Client: The target is nitrogen fixation protein FixH from Cytophagales: MAPPTSPRRNLWPHAIVATFVLFAAYIGTMVQQALRTSVDLVSPDYYQQELRFQQRLDAVARTAALPAPVRIHFEAAARRLQLTLPPALAGQPVQGTLQFFRPSDQRLDLRLPFAPAGQPPQQTLSTRALRPGLWRLRLDFTAAGQAYFLEKELTVE

The starting nanobody, numbered sequentially along its chain, is: QVQLQESGGGLVQAGGSLRLSCAASGITISGLALAWYRQTPGKQRERIAIIVKGEPPNYVDSVKGRFTISRDDAKNTMYLQMNSLIPEDTAVYYCNLDNIYNPDDEPFWGRGTQVTVSS

This is the structural model for those sequences.
């Protein structure tokens, strides 16, 4: 049987309980908001973004490690862009994508297939579809099952 | 002789839709980059949509989500579906065919079709 309490002591336990209830409610709302606002650490989108970033880094490193560079030759007056792969990639089926961006907002303005042919493997294209100004070309391709990536800035006149 | 004929333009009220067509003769469109341009008086011609075989189409921000470029290689024709039109879309619209894989080939242009969007 609990002992009787004085009027003042009876109010003291209720204040403590009220404080714990408010603290529990505060913690509960923080947890609820964290769950609602969390990226979901196991989210497929987050994991897929991290994999794509790592694959990009690997492709950049692989491209830089080539014995000879991927050549990008731009003749501004002729509105002509020529891309030539090094001999190390000759004789391999190559597939990929050329992407042209405005540097200021990184929005893709033009995407073209990249499928160079010949010896050495090369592809020529017109820049007539690009407005005058600064562009960033991204070249993303696969040769012999390996991904390669490079960027180059072009000034279209 | 290569000829491009635009059709489907005209006057439409804001919020309306139009479908532009560009019928090509004298050349096969299947291997070419297909684009729509538009021009208002006193301004430079602007490419608003482009489609290259094997790639998704690309649009400028001002028309993305409202306009759709498409191609019908069997009819040798490309289209521009324009939805949710606003008065700022008022312009002359041109079709363009370009062999971007051979820079020595000159591009082909249509004569243009007027699109007017009233408020």
């Amino acid at each position: 049987m609990a002992p009787p309490t004085s009027p003042r002591r009876n109010l003291w336990p209720h204040a403590i309980v009220a404080t714990f209830v408010l603290f529990a409610a505060y913690i509960g709302t923080m947890v609820q908001q964290a769950l609602r606002t969390s990226v979901d650490l196991v989210s497929p989108d987050y994991y897929q973004q991290e994999l794509r970033f790592q694959q990009r880094l690997d492709a950049v490193a692989r491209t830089a490690a080539l014995p000879a560079p991927v050549r990008i030759h731009f003749e501004a007056a002729a509105r002509r862009l020529q891309l030539t792969l090094p001999p190390a990639l000759a004789g391999q089926p190559v597939q990929g994508t050329l992407q042209f961006f405005r540097p200021s907002d990184q929005r893709l303005d033009l995407r073209l297939p990249f499928a160079p042919a010949g010896q050495p493997p090369q592809q020529t294209l017109s820049t007539r579809a690009l407005r005058p100004g600064l562009w960033r070309l991204r070249l993303d391709f696969t040769a012999a099952g390996q991904a390669y990536f490079l960027e180059k800035e072009l000034t279209v006149e | 002789q290569v000829q491009l004929q635009e059709s489907g333009g005209g006057l439409v009220q804001a919020g309306g839709s139009l479908r532009l067509s560009c019928a090509a003769s004298g050349i096969t469109i299947s291997g070419l980059a297909l684009a729509w341009y538009r021009q208002t008086p006193g301004k430079q011609r602007e490419r608003i949509a482009i489609i290259v075989k094997g790639e998704p189409p690309n649009y400028v921000d001002s028309v993305k989500g409202r306009f759709t470029i498409s191609r019908d290689d069997a009819k040798n024709t490309m289209y521009l579906q324009m939805n949710s039109l606003i008065p700022e879309d008022t312009a002359v619209y041109y079709c363009n065919l370009d062999n971007i894989y051979n820079p020595d080939d000159e591009p082909f242009w249509g004569r243009g079709t007027q699109v007017t969007v009233s408020s």

Consultant: Every structure and binding effect here, however plausible, is a computed prediction rather than a measurement.

Client: The first variant swaps I to T at position 100 and D to N at position 105, both in the binder's CDR3. What do those residues do?

Consultant: I100 rests against target L112 and pairs backbones with S126, while D105's backbone hydrogen-bonds to target R128. The variant underperforms badly in silico, with no reliable binding mode. Threonine probably covers leucine less well, and asparagine removes negative charge near an arginine.

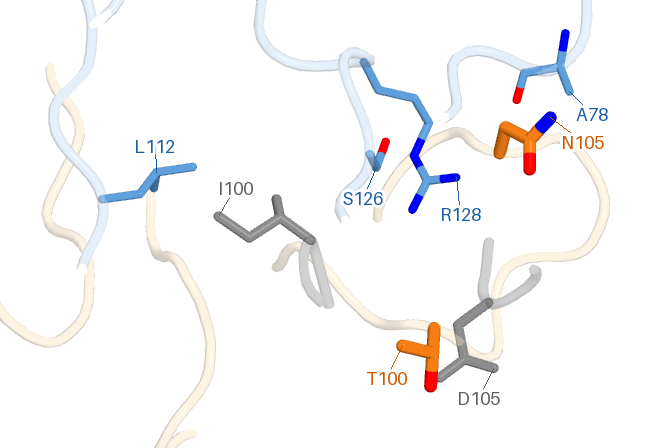
I to T at position 100 and D to N at position 105 are overlaid on the starting pose near target L112, S126 and R128, with old side chains gray, new ones orange and target residues blue. Dashes in these pictures mark polar contacts in a single prediction; the text counts only contacts that most of the models share.

Client: What about I to K at position 50, in CDR2, with N to Y at position 99, in CDR3?

Consultant: I50 leans on target L110, and N99 only grazes R128. This pair underperforms in silico by a wide margin, and its placement is uncertain. Lysine plausibly suits neither the greasy leucine nor the arginine-rich surface around it.

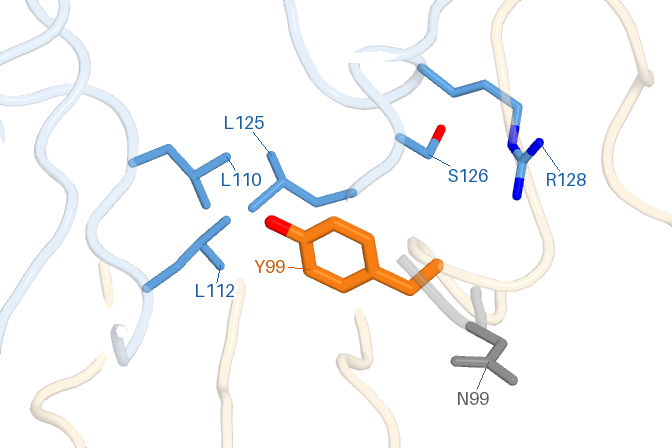
N to Y at position 99 is overlaid on the starting pose near target L110 and R128.

Client: And D to F at position 98 with Y to R at position 101?

Consultant: In CDR3, D98 forms a salt bridge with target R128. Y101 hydrogen-bonds to the target's P113 backbone and lies against P113, Q123 and L125. In silico the variant underperforms heavily, without a dependable pose. Losing an acid and adding a base likely works against this positive surface.

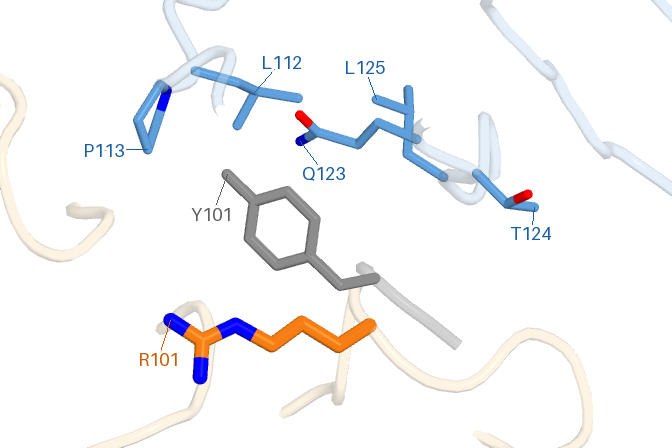
Y to R at position 101 is overlaid on the starting pose near target P113, Q123 and L125.

Client: How about V to I at position 52 and I to R at position 100?

Consultant: V52, in CDR2, touches target L112 and P113, and I100 also contacts L112. The combination strongly underperforms in silico and has no convincing fit. I suspect the arginine, which brings charge to a hydrophobic contact near target R128.

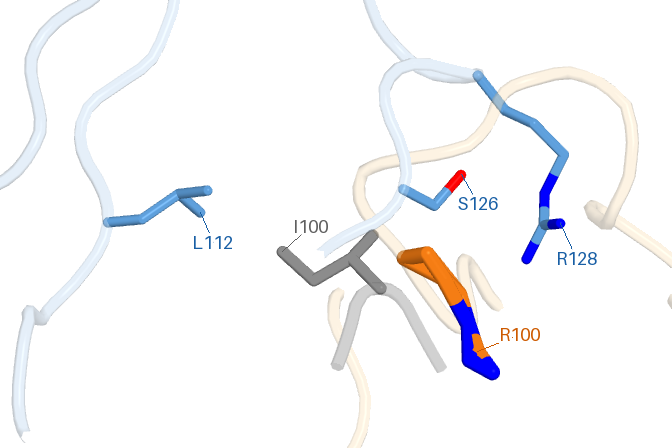
I to R at position 100 is overlaid on the starting pose near target L112, S126 and R128.

Client: Suppose Y to R at position 101 comes with N to L at position 99?

Consultant: N99 skims target R128, while Y101 lies across P113, Q123 and L125. The result underperforms sharply in silico, with no trustworthy pose. Both variants carrying R101 fare poorly, which casts suspicion on it, though neither tests it alone.

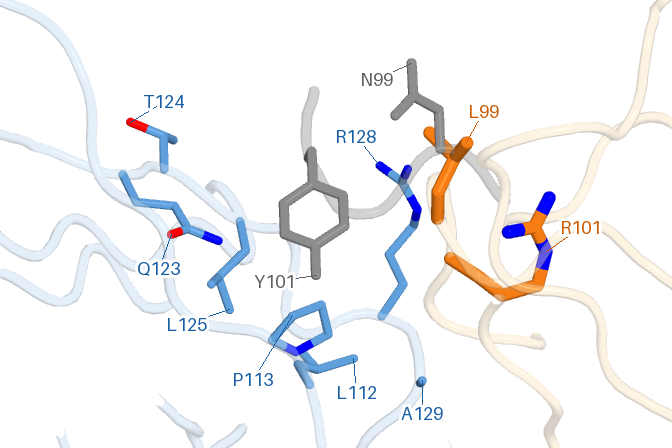
Y to R at position 101 and N to L at position 99 are overlaid on the starting pose near target P113, L125 and R128.

Client: What of I to V at position 50 and N to Q at position 99?

Consultant: I50 meets target L110, and N99 hardly reaches R128. The variant underperforms severely in silico and finds no clear pose. Valine may be too short for L110, but the contacts don't explain so large a loss from such mild swaps.

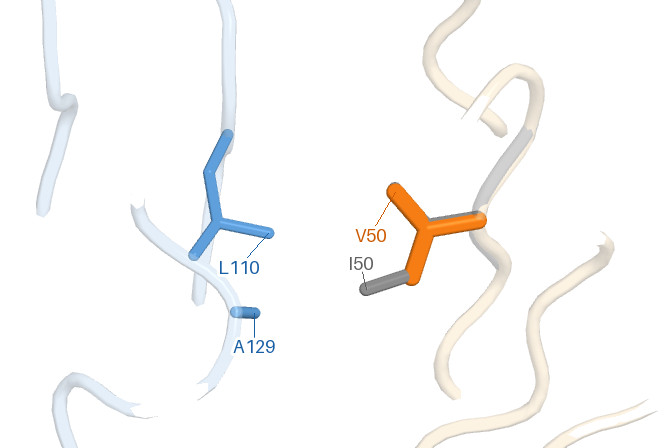
I to V at position 50 is overlaid on the starting pose near target L110 and A129.

Client: Take V to I at position 52, N to Q at position 58 and N to S at position 102.

Consultant: In CDR2, V52 contacts target L112 and P113, and N58 rests on D109. In CDR3, N102 brushes R128. This variant outperforms the start by a wide margin in silico and becomes the current lead, carrying all three swaps forward.

Q58 now lies against target R111 and hydrogen-bonds to its backbone. I52 keeps the L112 contact, S102 stays peripheral, and Y101 loses its bond to P113. Glutamine's extra reach to the target strand may explain the gain, though no swap is isolated. I52's presence here also points to R100 as the earlier problem.

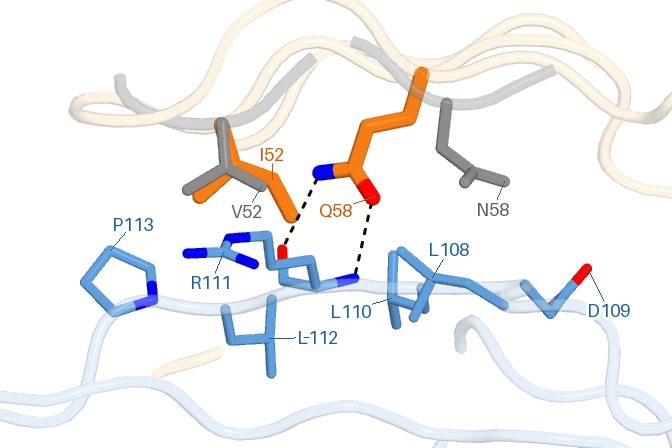
N to Q at position 58 and V to I at position 52 appear with target D109, R111, L112 and P113.

Client: On that lead, what about D to E at position 98, I to L at position 100 and P to A at position 103?

Consultant: D98 pairs with target R128, and I100 contacts L112 and S126. P103, in CDR3, nestles against R80, T124, L125 and S126, its backbone bonding to R128. In silico this underperforms the lead by far.

The binder shifts, and E98 trades the salt bridge for a hydrogen bond to S126. L100 keeps the backbone pairing but leaves L112, A103 loses T124 and L125, and D105 releases R128. Exact length and shape seem to matter here.

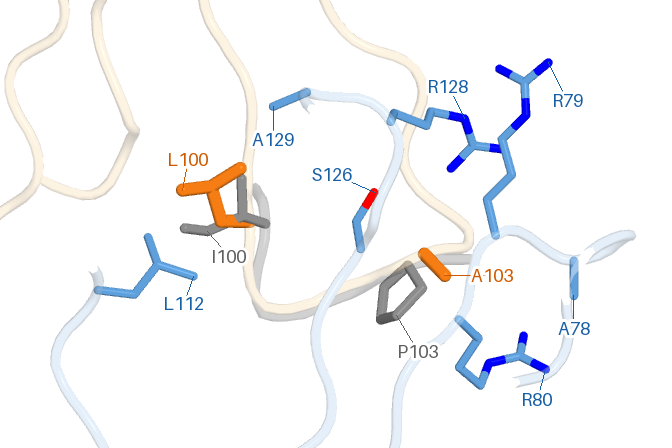
P to A at position 103 and I to L at position 100 appear with target R80, L112, S126 and R128.

Client: And I to V at position 100 with Y to W at position 101?

Consultant: I100 sits on target L112 and pairs with S126, while Y101 in this lead only skirts P113 and Q123 through L125. These swaps underperform greatly in silico. V100 still bonds to S126 but lies against R128 and A129, and W101 moves onto L110, L112 and A129. The bulkier ring may force the loop into a poorer arrangement.

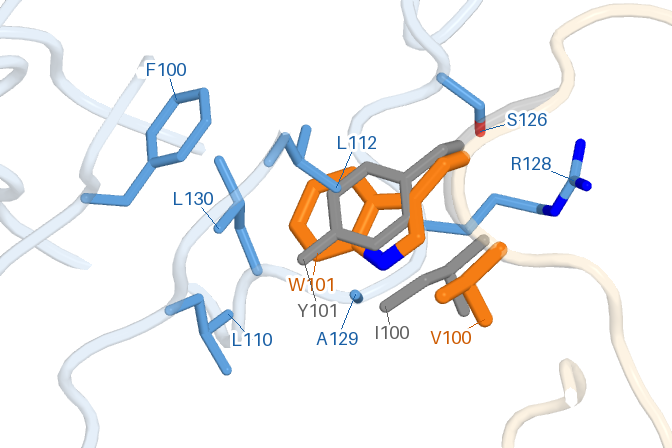
Y to W at position 101 and I to V at position 100 appear near target L110, L112 and A129, with the old binder overlaid on the new pose.

Client: What about L to Y at position 32 and L to A at position 34?

Consultant: Both are in CDR1, and neither leucine has a lasting target contact. The variant outperforms the current lead in silico and replaces it, so both swaps stay. Y32 and A34 make no steady contact either, but Y101 regains its hydrogen bond to the target's P113 backbone. The effect is probably indirect, perhaps through better support for CDR3.

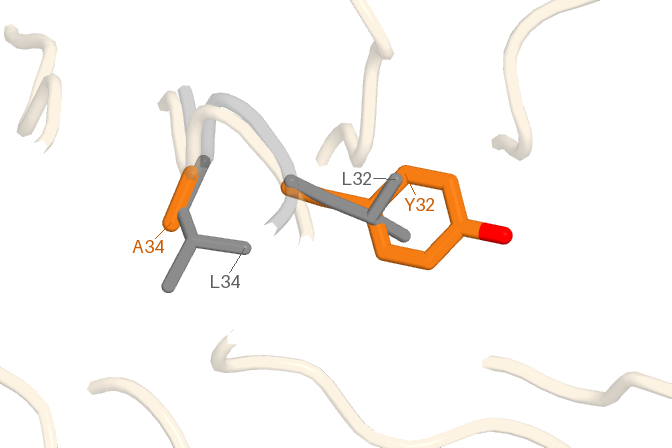
L to Y at position 32 and L to A at position 34 appear with no target residue close enough to draw.

Client: How do E to S at position 55 and S to E at position 102 fare?

Consultant: E55, in CDR2, rests on target R111 and P113 and forms a salt bridge with R111. S102 just brushes R128. Against the new lead, the pair underperforms heavily in silico. S55 scarcely reaches either partner, and E102 gains no salt bridge. An acid apparently helps only where it can actually meet an arginine.

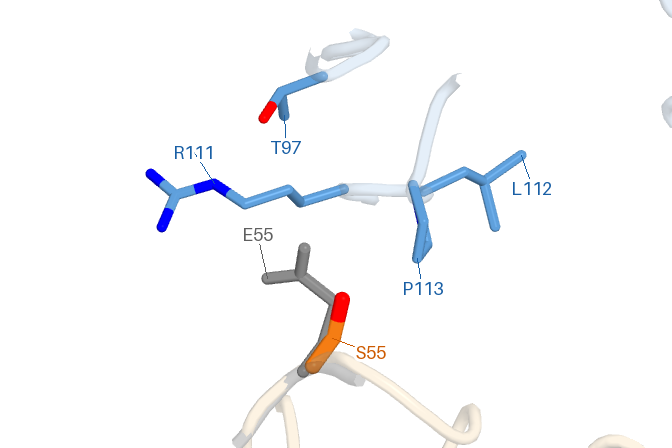
E to S at position 55 appears with target R111 and P113.

Client: Consider D to N at position 98, P to A at position 103 and D to P at position 105.

Consultant: All three binder residues engage target R128, D98 by charge and the others through their backbones. P103 also covers R80 and T124 through S126. In silico the variant underperforms drastically, with no credible pose. Asparagine cannot form the salt bridge, and proline at 105 may distort the loop around R128.

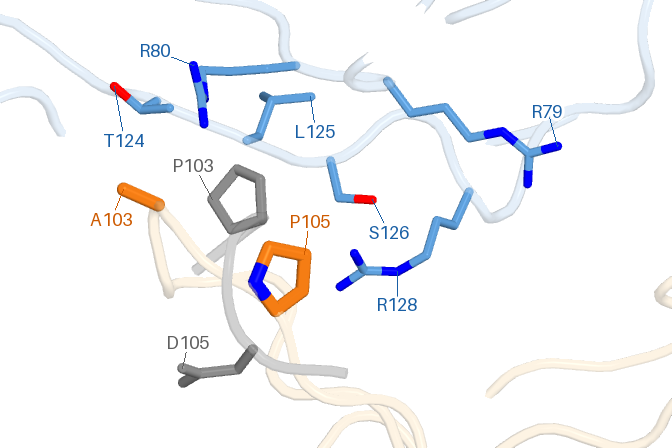
P to A at position 103 and D to P at position 105 are overlaid on the lead's pose near target R80, S126 and R128.

Client: What about I to Q at position 50, E to D at position 55 and Q to Y at position 58?

Consultant: These CDR2 residues follow one target strand, I50 on L110, and E55 and Q58 on R111. The trio underperforms badly in silico, leaving the binding mode unresolved. Glutamine is polar for a leucine partner, aspartate may fall short of R111, and tyrosine may forfeit Q58's hydrogen bond.

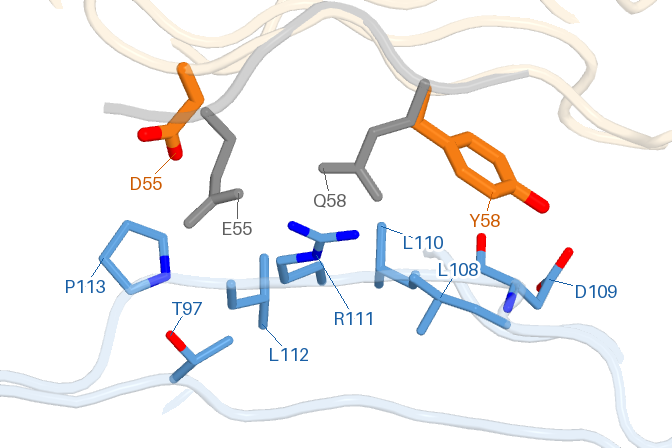
Q to Y at position 58 and E to D at position 55 are overlaid on the lead's pose near target D109, R111 and P113.

Client: And E to Y at position 55 with Q to W at position 58?

Consultant: E55 pairs with target R111's charge, and Q58 bonds to its backbone. The variant underperforms by a long way in silico, and no pose is dependable. Aromatic rings can stack on arginine, but here they probably cannot replace those polar links.

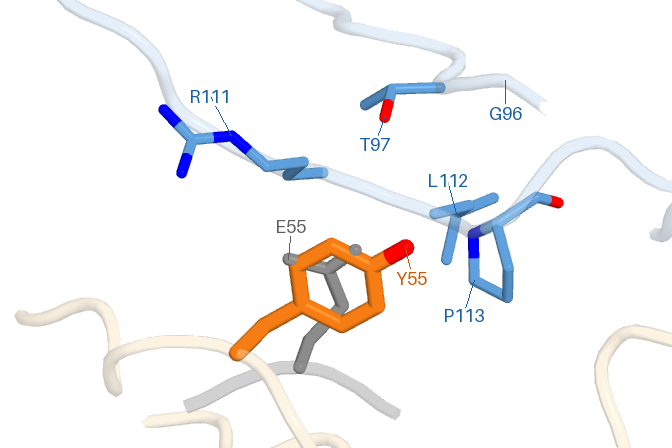
E to Y at position 55 appears with target R111, L112 and P113.

Client: Suppose D to F at position 98, Y to H at position 101 and S to W at position 102?

Consultant: D98 holds target R128, which S102 merely grazes, while Y101 bonds to P113's backbone and touches Q123. In silico this greatly underperforms, with no settled placement. Phenylalanine removes the charge pair, histidine may be too short to reach P113, and tryptophan could crowd the loop.

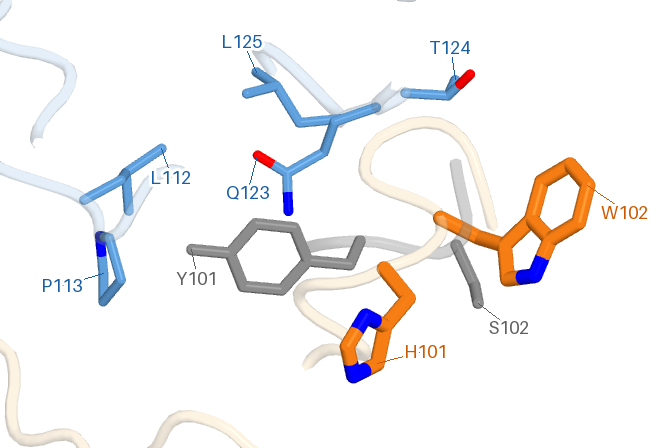
Y to H at position 101 and S to W at position 102 are overlaid on the lead's pose near target P113, Q123 and L125.

Client: How about D to W at position 98, P to A at position 103 and P to N at position 107?

Consultant: D98, P103 and P107 surround target R128 from CDR3, with P103 also against the T124 to S126 strand. The set underperforms steeply in silico and yields no reliable complex. Besides losing the salt bridge, the loop probably loosens without these prolines.

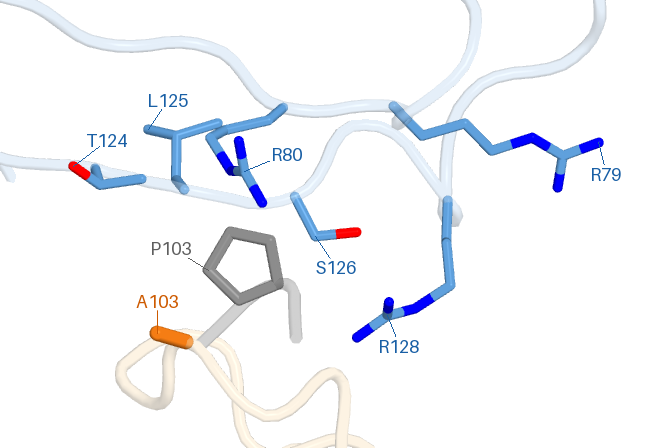
P to A at position 103 is overlaid on the lead's pose near target R80, T124, L125 and S126.

Client: What of Y to L at position 101 and P to T at position 103?

Consultant: Y101 bonds to target P113 and touches Q123, while P103 spans R80, T124 through S126, and R128. This variant underperforms the lead by a large margin in silico. L101 touches P113 but has no hydroxyl to bond with, T103 keeps only T124 and L125, and E55 slips off P113. The thinner interface likely accounts for the drop.

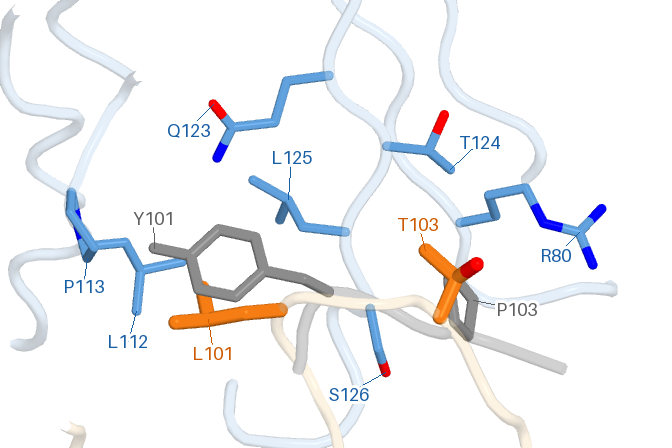
P to T at position 103 and Y to L at position 101 appear with target R80, P113, T124 and L125.

Client: And I to E at position 50 with Y to L at position 101?

Consultant: I50 lies on target L110, and Y101 reaches P113 and Q123. In silico the pair underperforms severely, without a believable pose. Even on this positive target, an acid probably sits poorly against leucine, and L101 again lacks tyrosine's hydroxyl.

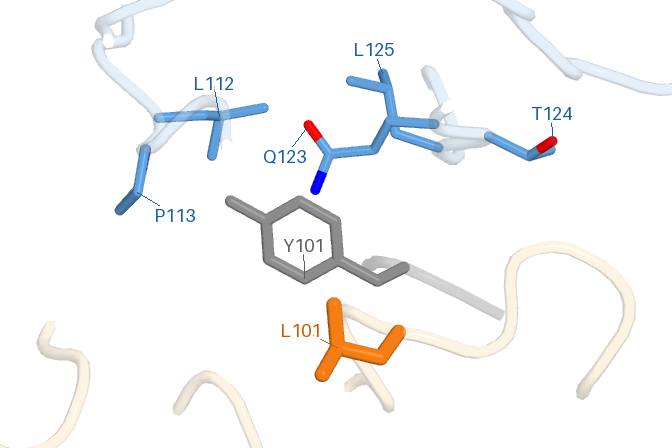
Y to L at position 101 is overlaid on the lead's pose near target P113, Q123 and L125.

Client: Which design comes out best overall?

Consultant: The lead carrying Y32, A34, I52, Q58 and S102. It far outperforms the start in silico, and its interface is confidently predicted.

Its sequence is: QVQLQESGGGLVQAGGSLRLSCAASGITISGYAAAWYRQTPGKQRERIAIIIKGEPPQYVDSVKGRFTISRDDAKNTMYLQMNSLIPEDTAVYYCNLDNIYSPDDEPFWGRGTQVTVSS

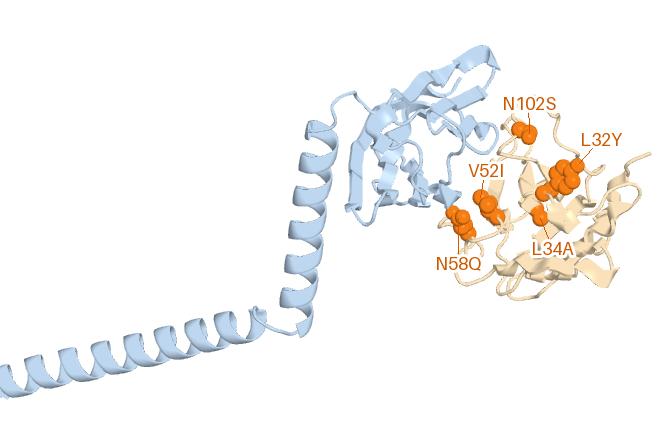
The whole final complex shows the target in pale blue, the binder in pale orange and the side chains differing from the start as orange spheres.

Client: So what does this target want from a binder?

Consultant: The predictions favor hydrophobic contact with its strands and well-placed acids for its arginines. Binder I50 covers target L110, while I52 and I100 cover L112. Binder D61, E55, D104 and D98 pair with target R107, R111, R80 and R128, respectively, and framework R47 meets target D109.

They also favor hydrogen bonds to the target's backbone, from Q58 to R111, Y101 to P113 and I100 to S126. Proline suits binder position 103, against T124 through S126, and P107 and D105's backbone help enclose R128. CDR1 may contribute without direct contact.

Since the swaps always come in groups, single-position lessons remain inferences. The predictions discourage polar or charged residues at binder positions 50 and 100, added positive charge in CDR3, and replacing D98, E55, Y101 or P103, even with chemically similar side chains.